# Substitutions in a nanobody directed at an Opitutae acyl-CoA thioesterase

The exposed face of a β-sheet poses an awkward chemical problem. At this site on an acyl-CoA thioesterase from Opitutae, nonpolar side chains lie among polar and charged ones, so a binder must cover the former without stripping water from the latter and leaving them unpaired.

Target sequence: MISSATSIEVRYAETDMMGIVHHASYLPWLEIARGNLLKERGISYAKLEESGILLPVVEIKMNYRRPATYDDVVTINSLIKERPFAKIRVDYELLKEDQSIASGYSIHAFMNRLGQPIKAPKFLTDKLAKEFE

Starting nanobody (VHH) sequence: QVQLVQSGGGLVQAGGSLRLSCAASVRVSDIFYMGWYRQAPGKQRELVADIISGGSTDYADSGKGRFTISRDNAKNTVYLQMNRLKPEDTAVYYCHALLIRRGRQEAWGQGTQVTVSS

Here is the predicted structure of the unmutated complex.
Amino acid sequence: MISSATSIEVRYAETDMMGIVHHASYLPWLEIARGNLLKERGISYAKLEESGILLPVVEIKMNYRRPATYDDVVTINSLIKERPFAKIRVDYELLKEDQSIASGYSIHAFMNRLGQPIKAPKFLTDKLAKEFE
Amino acid sequence: QVQLVQSGGGLVQAGGSLRLSCAASVRVSDIFYMGWYRQAPGKQRELVADIISGGSTDYADSGKGRFTISRDNAKNTVYLQMNRLKPEDTAVYYCHALLIRRGRQEAWGQGTQVTVSS
Repeated sequence: MISSATSIEVRYAETDMMGIVHHASYLPWLEIARGNLLKERGISYAKLEESGILLPVVEIKMNYRRPATYDDVVTINSLIKERPFAKIRVDYELLKEDQSIASGYSIHAFMNRLGQPIKAPKFLTDKLAKEFE
Repeated sequence: QVQLVQSGGGLVQAGGSLRLSCAASVRVSDIFYMGWYRQAPGKQRELVADIISGGSTDYADSGKGRFTISRDNAKNTVYLQMNRLKPEDTAVYYCHALLIRRGRQEAWGQGTQVTVSS
């Protein structure tokens, strides 16, 4: 299985009038973590898109437990536990000071430029094959 | 170094139940991923059920509706409750853990035999 850790320093612009990170700000952080997860395995979103392969989100679920605030460091642990087929599921855990503040998952579908569903491209599954043995 | 110790396997008749246990040497709440896998003779190891730290569970089709994964943070233990067992469930069962706090650690339990007689 494939895992990565990404640290984000919370920015002032990401907080609301109460000094709390707005729940929508978490989604860009997941995107960064997901990008790093794939990049560490030699897979870039830029190259996928250049090859005519899109990876849109089709489902996302988040459970928020504790707030994050300006100047916090949030570590995002991400996991792909199953070999991709037509979809990728990524599981997340967000930590502040070793304490879980949020968790969830996202599901992404492989699509071509016409918006039609496709299977995971062979070069991607071949690059990841050993990680799921 | 995380260590996993399994218990609860054995011989059971078809239609019976078993509960497998996987005790961790660290707090289960610090473990990002725990899963149960099984391997029958001559077959590849396959996922049975898993749980992530947020409490989300997933089940393979072979055990869906019959098997339940759960965890007990106080006992640092993850369970697999297996109901309505079939001879096809006969395998060695392994628990698996992944931590990524304080460095990536991955561990497998020693395995426990489950035998379901017809």

All structures and outcomes here come from computational prediction, and none has been confirmed by experiment. Residues are numbered sequentially along each chain, not by an antibody scheme. Each mutant is made from the reference, meaning the best design so far, and its substitutions are carried forward only if it improves on that design.

## I52V, D58P and R101A

With I52V and D58P in CDR2 and R101A in CDR3, the modelled interface deteriorates. The substitutions shorten an aliphatic side chain, constrain the backbone and remove charges of both signs. Neither the starting design nor the mutant is placed reliably on the target, so contacts cannot explain the result.

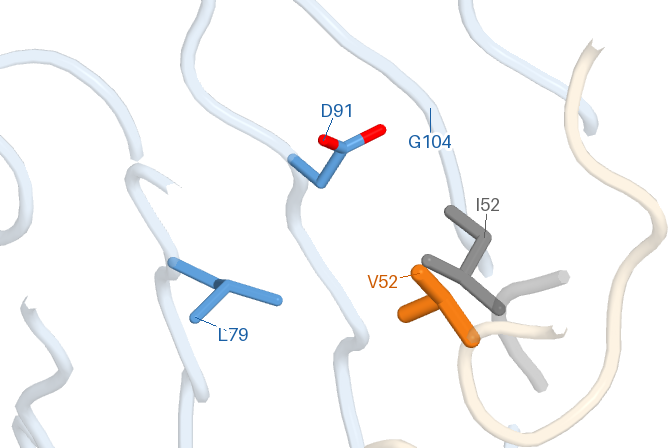
Binder substitution I52V is shown with the old side chain in gray, the new one in orange and target residues L79, D91 and G104 in blue. In every panel, a dashed line is a polar contact in that particular model; the text follows the consensus of the predictions, so the two can differ.

## I52L, R102Y and R104K

Combining I52L in CDR2 with R102Y and R104K in CDR3 leaves the modelled interface essentially unchanged. I52L and R104K conserve chemical character, whereas R102Y exchanges a charge for an aromatic ring. The binding mode remains uncertain, and the starting design stays as the reference.

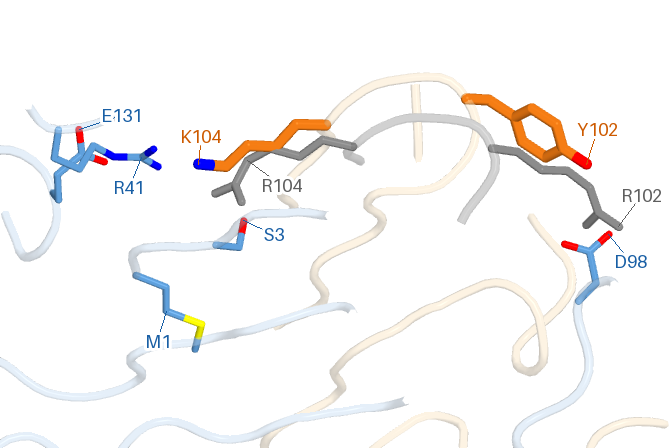
Binder substitutions R102Y and R104K appear with target M1, S3, R41, D98 and E131.

## G54L

The modelled interface deteriorates with G54L in CDR2. Leucine adds bulk and disfavors backbone conformations open to glycine. Either effect could matter in a loop, but there is no dependable pose in which to check.

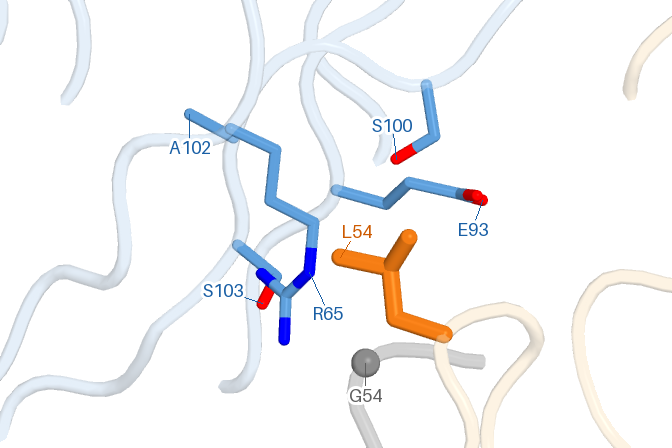
Binder substitution G54L is drawn with target R65, E93, S100, A102 and S103.

## F32Y, Y33L and S53R

This mutant carries F32Y and Y33L in CDR1 and S53R in CDR2, and its modelled interface is poorer. One ring gains a hydroxyl, another is removed, and a small side chain becomes long and cationic. With the placement unresolved, no single change can be blamed.

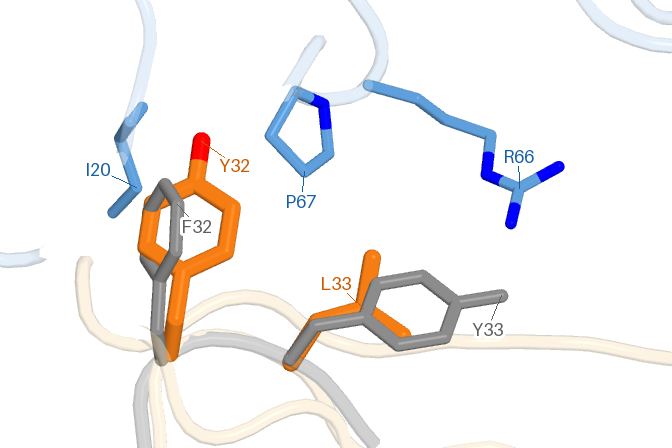
F32Y and Y33L are shown with target I20, R66 and P67, with the old binder superposed on the new pose.

## F32Y, L98I and R101Y

When F32Y accompanies the CDR3 substitutions L98I and R101Y, the modelled interface again deteriorates. The recurrence of F32Y casts some suspicion on the added hydroxyl, although neither mutant isolates it or yields trustworthy contacts.

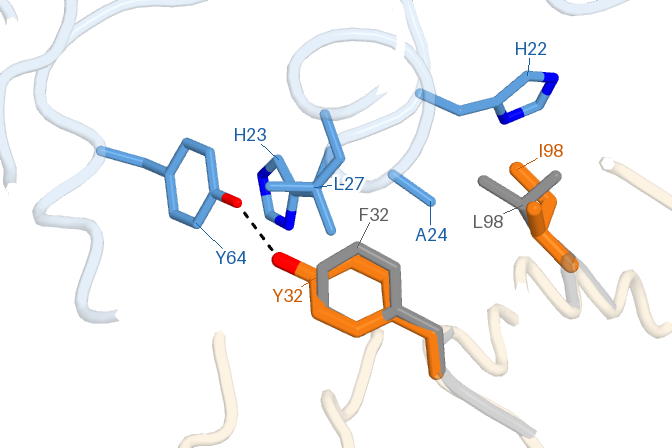
F32Y and L98I appear with target H22, H23, A24, L27 and Y64, with the old binder overlaid on the new pose.

## D58V

D58V alone makes the modelled interface worse. Valine replaces a CDR2 carboxylate with a branched hydrocarbon. Taken with the mutant containing D58P, this suggests that aspartate is useful here, though the uncertain poses identify no partner for it.

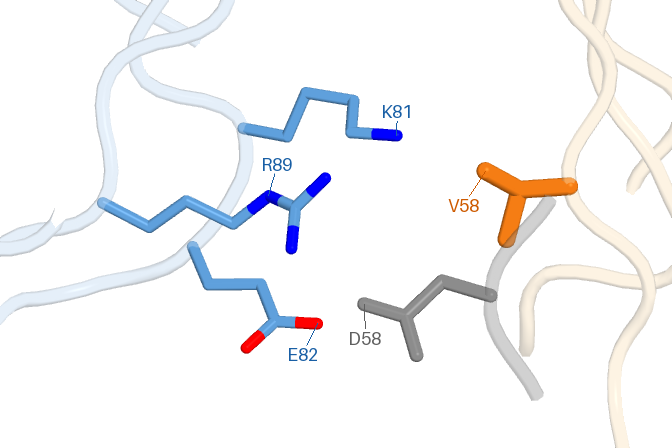
Binder substitution D58V is shown with target K81, E82 and R89.

## D50G, L98G and I100S

The modelled interface deteriorates on introducing D50G in CDR2 with L98G and I100S in CDR3. All three reduce side-chain volume, and the glycines add flexibility. A loss of packing surface is plausible, but the nanobody still has no settled position on the target.

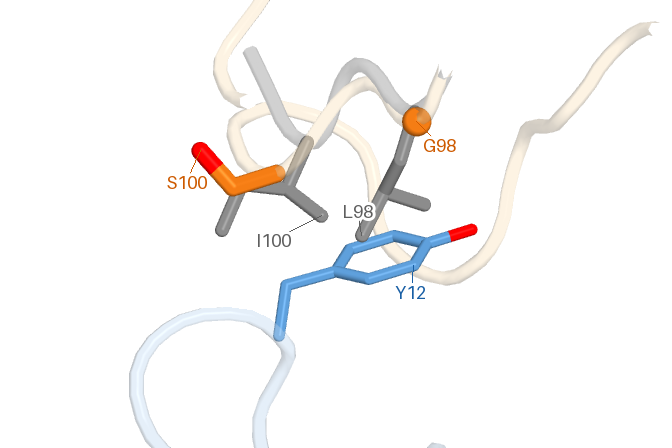
Binder substitutions I100S and L98G are drawn with target Y12, with the old binder superposed on the new pose.

## D50E, S53N and H96G

D50E and S53N in CDR2, together with H96G in CDR3, also worsen the modelled interface. Two polar side chains grow and an imidazole ring disappears. The pose is too doubtful to interpret, and the starting design remains the reference.

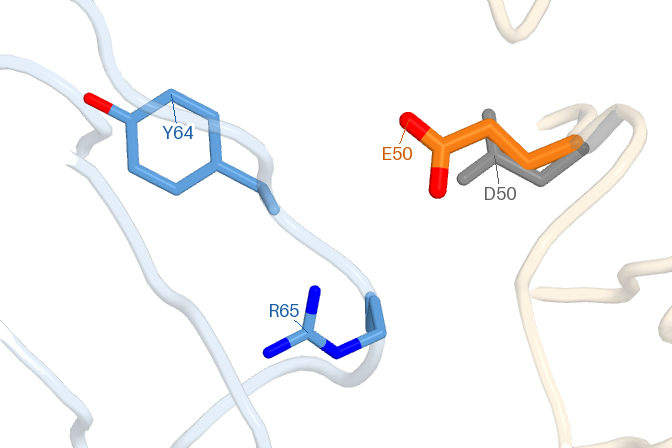
D50E appears with target Y64 and R65, with the old binder overlaid on the new pose.

## S53A

With S53A in CDR2, the modelled interface improves, and this mutant becomes the reference. The nanobody now adopts a well-defined pose in which its A53 rests against target E93. That small contact does not explain the gain by itself, and the earlier models give no reliable view of what the serine hydroxyl does.

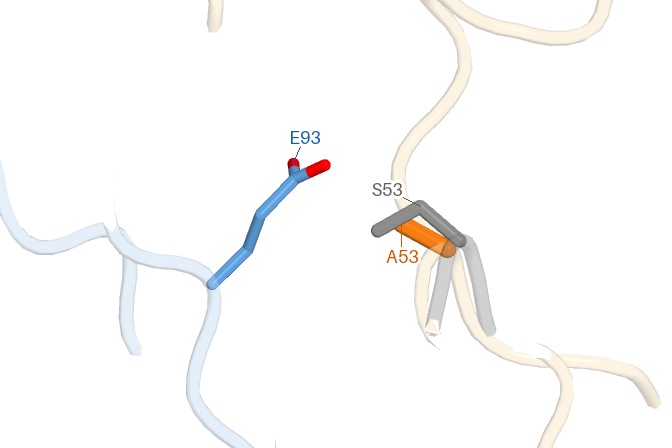
Binder substitution S53A is shown with target E93.

## Y33F, G54H and R104M

The modelled interface deteriorates sharply with Y33F, G54H and R104M, one in each CDR. In the reference, binder Y33 lies against target M1, L79 and K81, binder G54 grazes target S103, and binder R104 hydrogen-bonds to target S3 and the backbone of M1. The mutant loses the defined pose. Methionine cannot reproduce the arginine's hydrogen bonds, but the added histidine bulk or the missing tyrosine hydroxyl could also be responsible.

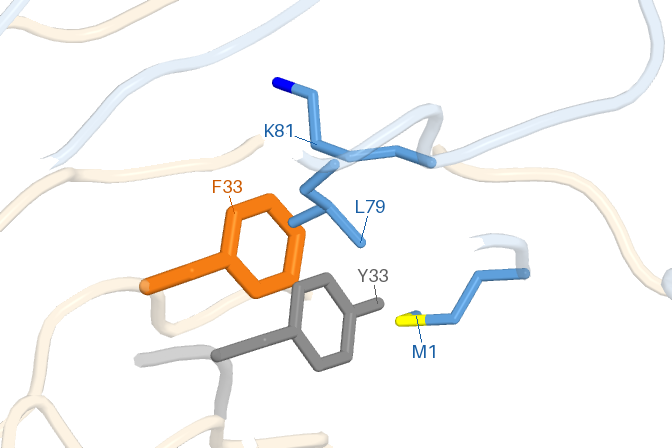
Binder substitution Y33F is drawn with target M1, L79 and K81.

## H96V, L98F and R104V

Changing CDR3 by H96V, L98F and R104V causes a large deterioration in the modelled interface. All three original residues engage target M1, binder H96 and L98 through packing and R104 through a hydrogen bond to its backbone. The mutant can no longer be placed with confidence, which suggests that the fit around the target's N-terminal residue matters, without showing which part matters most.

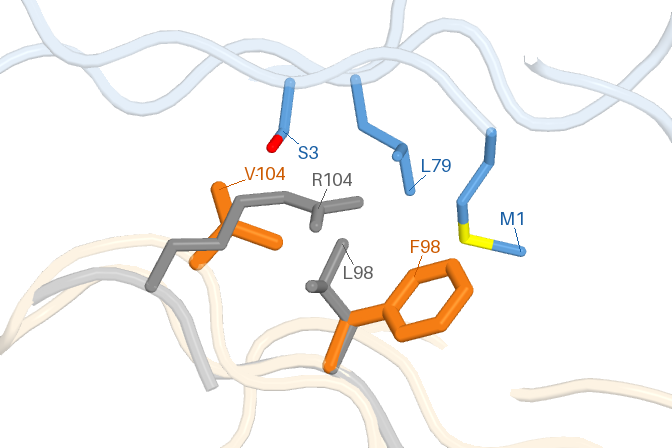
R104V and L98F appear with target M1, S3 and L79, with the mutant superposed on the earlier design's pose.

## S56T, L98I and R101F

S56T in CDR2 with L98I and R101F in CDR3 leaves the modelled interface much worse. In the reference, binder S56 hydrogen-bonds to target R89 and binder L98 contacts target M1. Binder R101 forms salt bridges with target E93 and D98, lies against L95 and hydrogen-bonds to the D98 backbone. Phenylalanine offers this acidic patch neither charge nor a hydrogen-bond donor, a plausible though unisolated reason why the pose becomes uncertain.

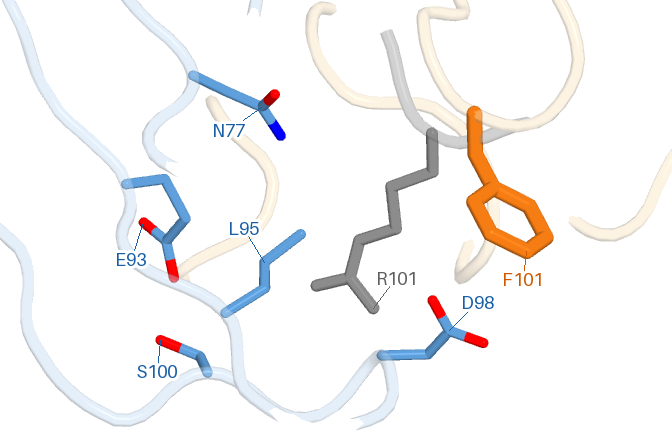
Binder substitution R101F is shown with target N77, E93, L95, D98 and S100.

## I100L

The CDR3 substitution I100L makes no appreciable difference to the modelled interface and is not retained. Leucine touches target S3 and N77 just as isoleucine does, so the two isomers appear to supply similar packing. Binder R104 loses its hydrogen bond to the target M1 backbone without evident net cost.

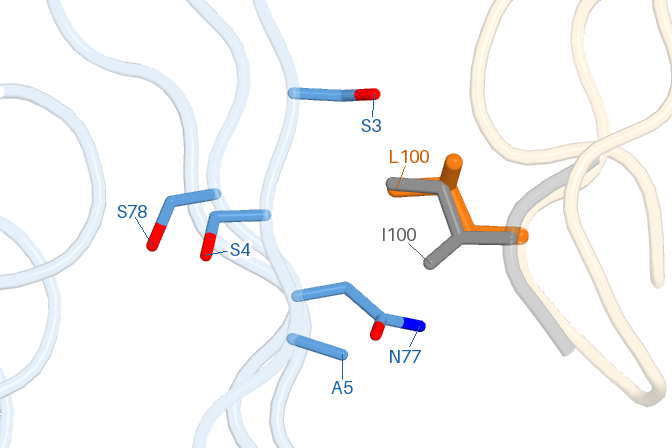
Binder substitution I100L is drawn with target S3, S4, A5, N77 and S78.

## I100M

With I100M, the modelled interface improves greatly, and the mutant becomes the reference. Methionine keeps the contacts with target S3 and N77 and also reaches S4. Its longer, unbranched side chain probably follows the strand surface more closely than isoleucine or leucine can. The gain comes despite the loss of the salt bridge from binder R101 to target D98 and of the hydrogen bond from binder R104 to the target M1 backbone, so neither seems essential.

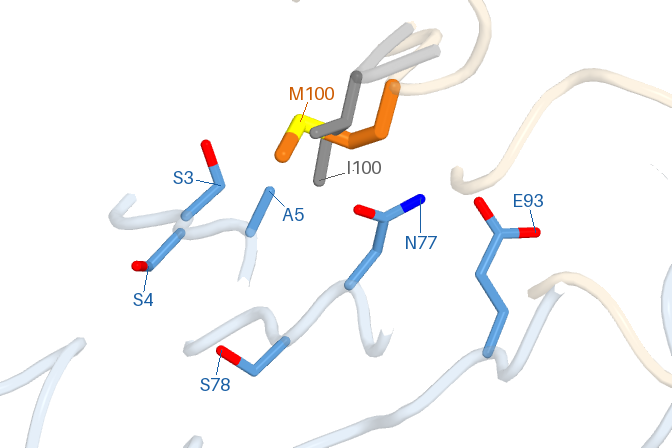
Binder substitution I100M appears with target S3, S4, A5, N77, S78 and E93.

## F32Q

F32Q in CDR1 makes the modelled interface deteriorate severely. The phenylalanine spans neighboring target strands, covering N77, S78 and L79 on one and D91, Y92 and E93 on the other. With glutamine, no reliable pose remains. Although much of this patch is polar, it apparently suits a broad, flat ring better than a flexible amide.

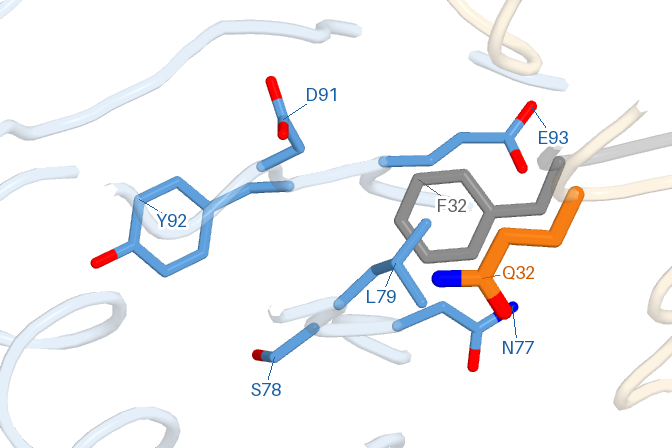
Binder substitution F32Q is shown with target N77, S78, L79, D91, Y92 and E93.

## Y33G

At the adjacent position, Y33G produces a similarly large deterioration in the modelled interface. Glycine removes the ring that lies against target M1, L79 and K81, and the placement becomes unreliable. The likely cause is lost packing on methionine, leucine and the aliphatic part of lysine, although a more flexible CDR1 may contribute.

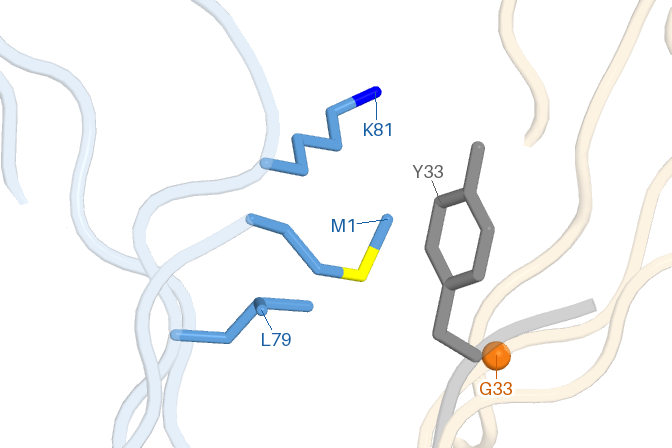
Y33G is drawn with target M1, L79 and K81, with the mutant overlaid on the earlier design's pose.

## A53S, R102Y and R104K

The modelled interface improves with A53S, R102Y and R104K, and all three pass into the reference. Binder A53 only brushes target E93 and S103, whereas the restored serine hydrogen-bonds to E93. Binder Y102 still rests on target D98 but gives up the arginine's salt bridge. Binder K104 preserves the hydrogen bond to target S3, though it sits near the like charge of target R41.

The new hydrogen bond may help, but no substitution is isolated. Earlier, removing the same serine is favorable, and R102Y with R104K is neutral alongside I52L. These effects therefore seem to depend on the surrounding sequence, which now includes M100.

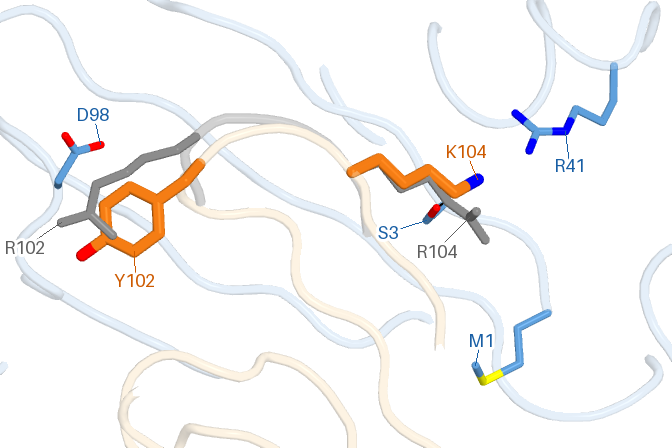
Binder substitutions R102Y and R104K are shown with target M1, S3, R41 and D98.

## M100L

With M100L, the modelled interface deteriorates, so methionine is retained. Leucine contacts target S3 and N77 but no longer reaches S4, and binder K104 loses its hydrogen bond to target S3. This supports the inference that reach and shape, beyond hydrophobicity alone, distinguish methionine at this position.

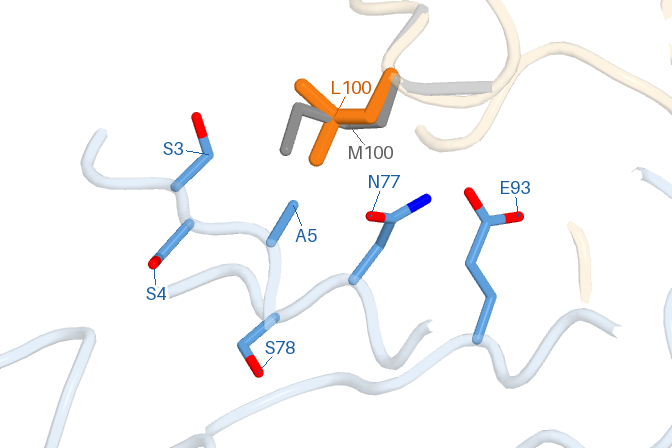
Binder substitution M100L appears with target S3, S4, A5, N77, S78 and E93.

## The design carrying I100M, R102Y and R104K

The best design overall differs from the start by I100M, R102Y and R104K, position 53 having returned to serine. Its modelled interface is far better than that of the starting nanobody and is predicted with confidence.

Final nanobody sequence: QVQLVQSGGGLVQAGGSLRLSCAASVRVSDIFYMGWYRQAPGKQRELVADIISGGSTDYADSGKGRFTISRDNAKNTVYLQMNRLKPEDTAVYYCHALLMRYGKQEAWGQGTQVTVSS

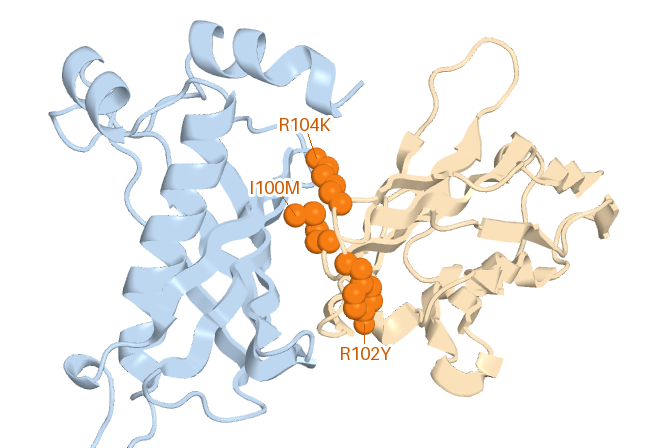
The whole final complex is shown with the target in pale blue, the binder in pale orange and the side chains that differ from the start as orange spheres.

The predictions favor a binder that covers this sheet with aromatic and aliphatic side chains. Single substitutions give the clearest support to a ring at binder position 32 across the strands bearing target N77 and E93, a ring at 33 against target M1, L79 and K81, and a long, unbranched methionine at 100 reaching target S4. Binder H96 and L98 complete the packing around target M1, although their support comes only from combined substitutions.

Around this core, the favored design matches the target's polar groups. Binder D50 and D58 form salt bridges with target K81, binder R101 and S53 engage target E93, and a hydrogen-bond donor at binder position 104 meets target S3. Serine and alanine can each serve at 53, depending on context, and the salt bridge from 102 appears dispensable.

The predictions disfavor removing either CDR1 ring, exchanging M100 for a branched side chain and, at least in the starting background, placing leucine at 54 or valine at 58. Less directly, they also argue against reshaping the binder's surface around target M1 or putting uncharged, hydrophobic side chains at binder positions 101 and 104.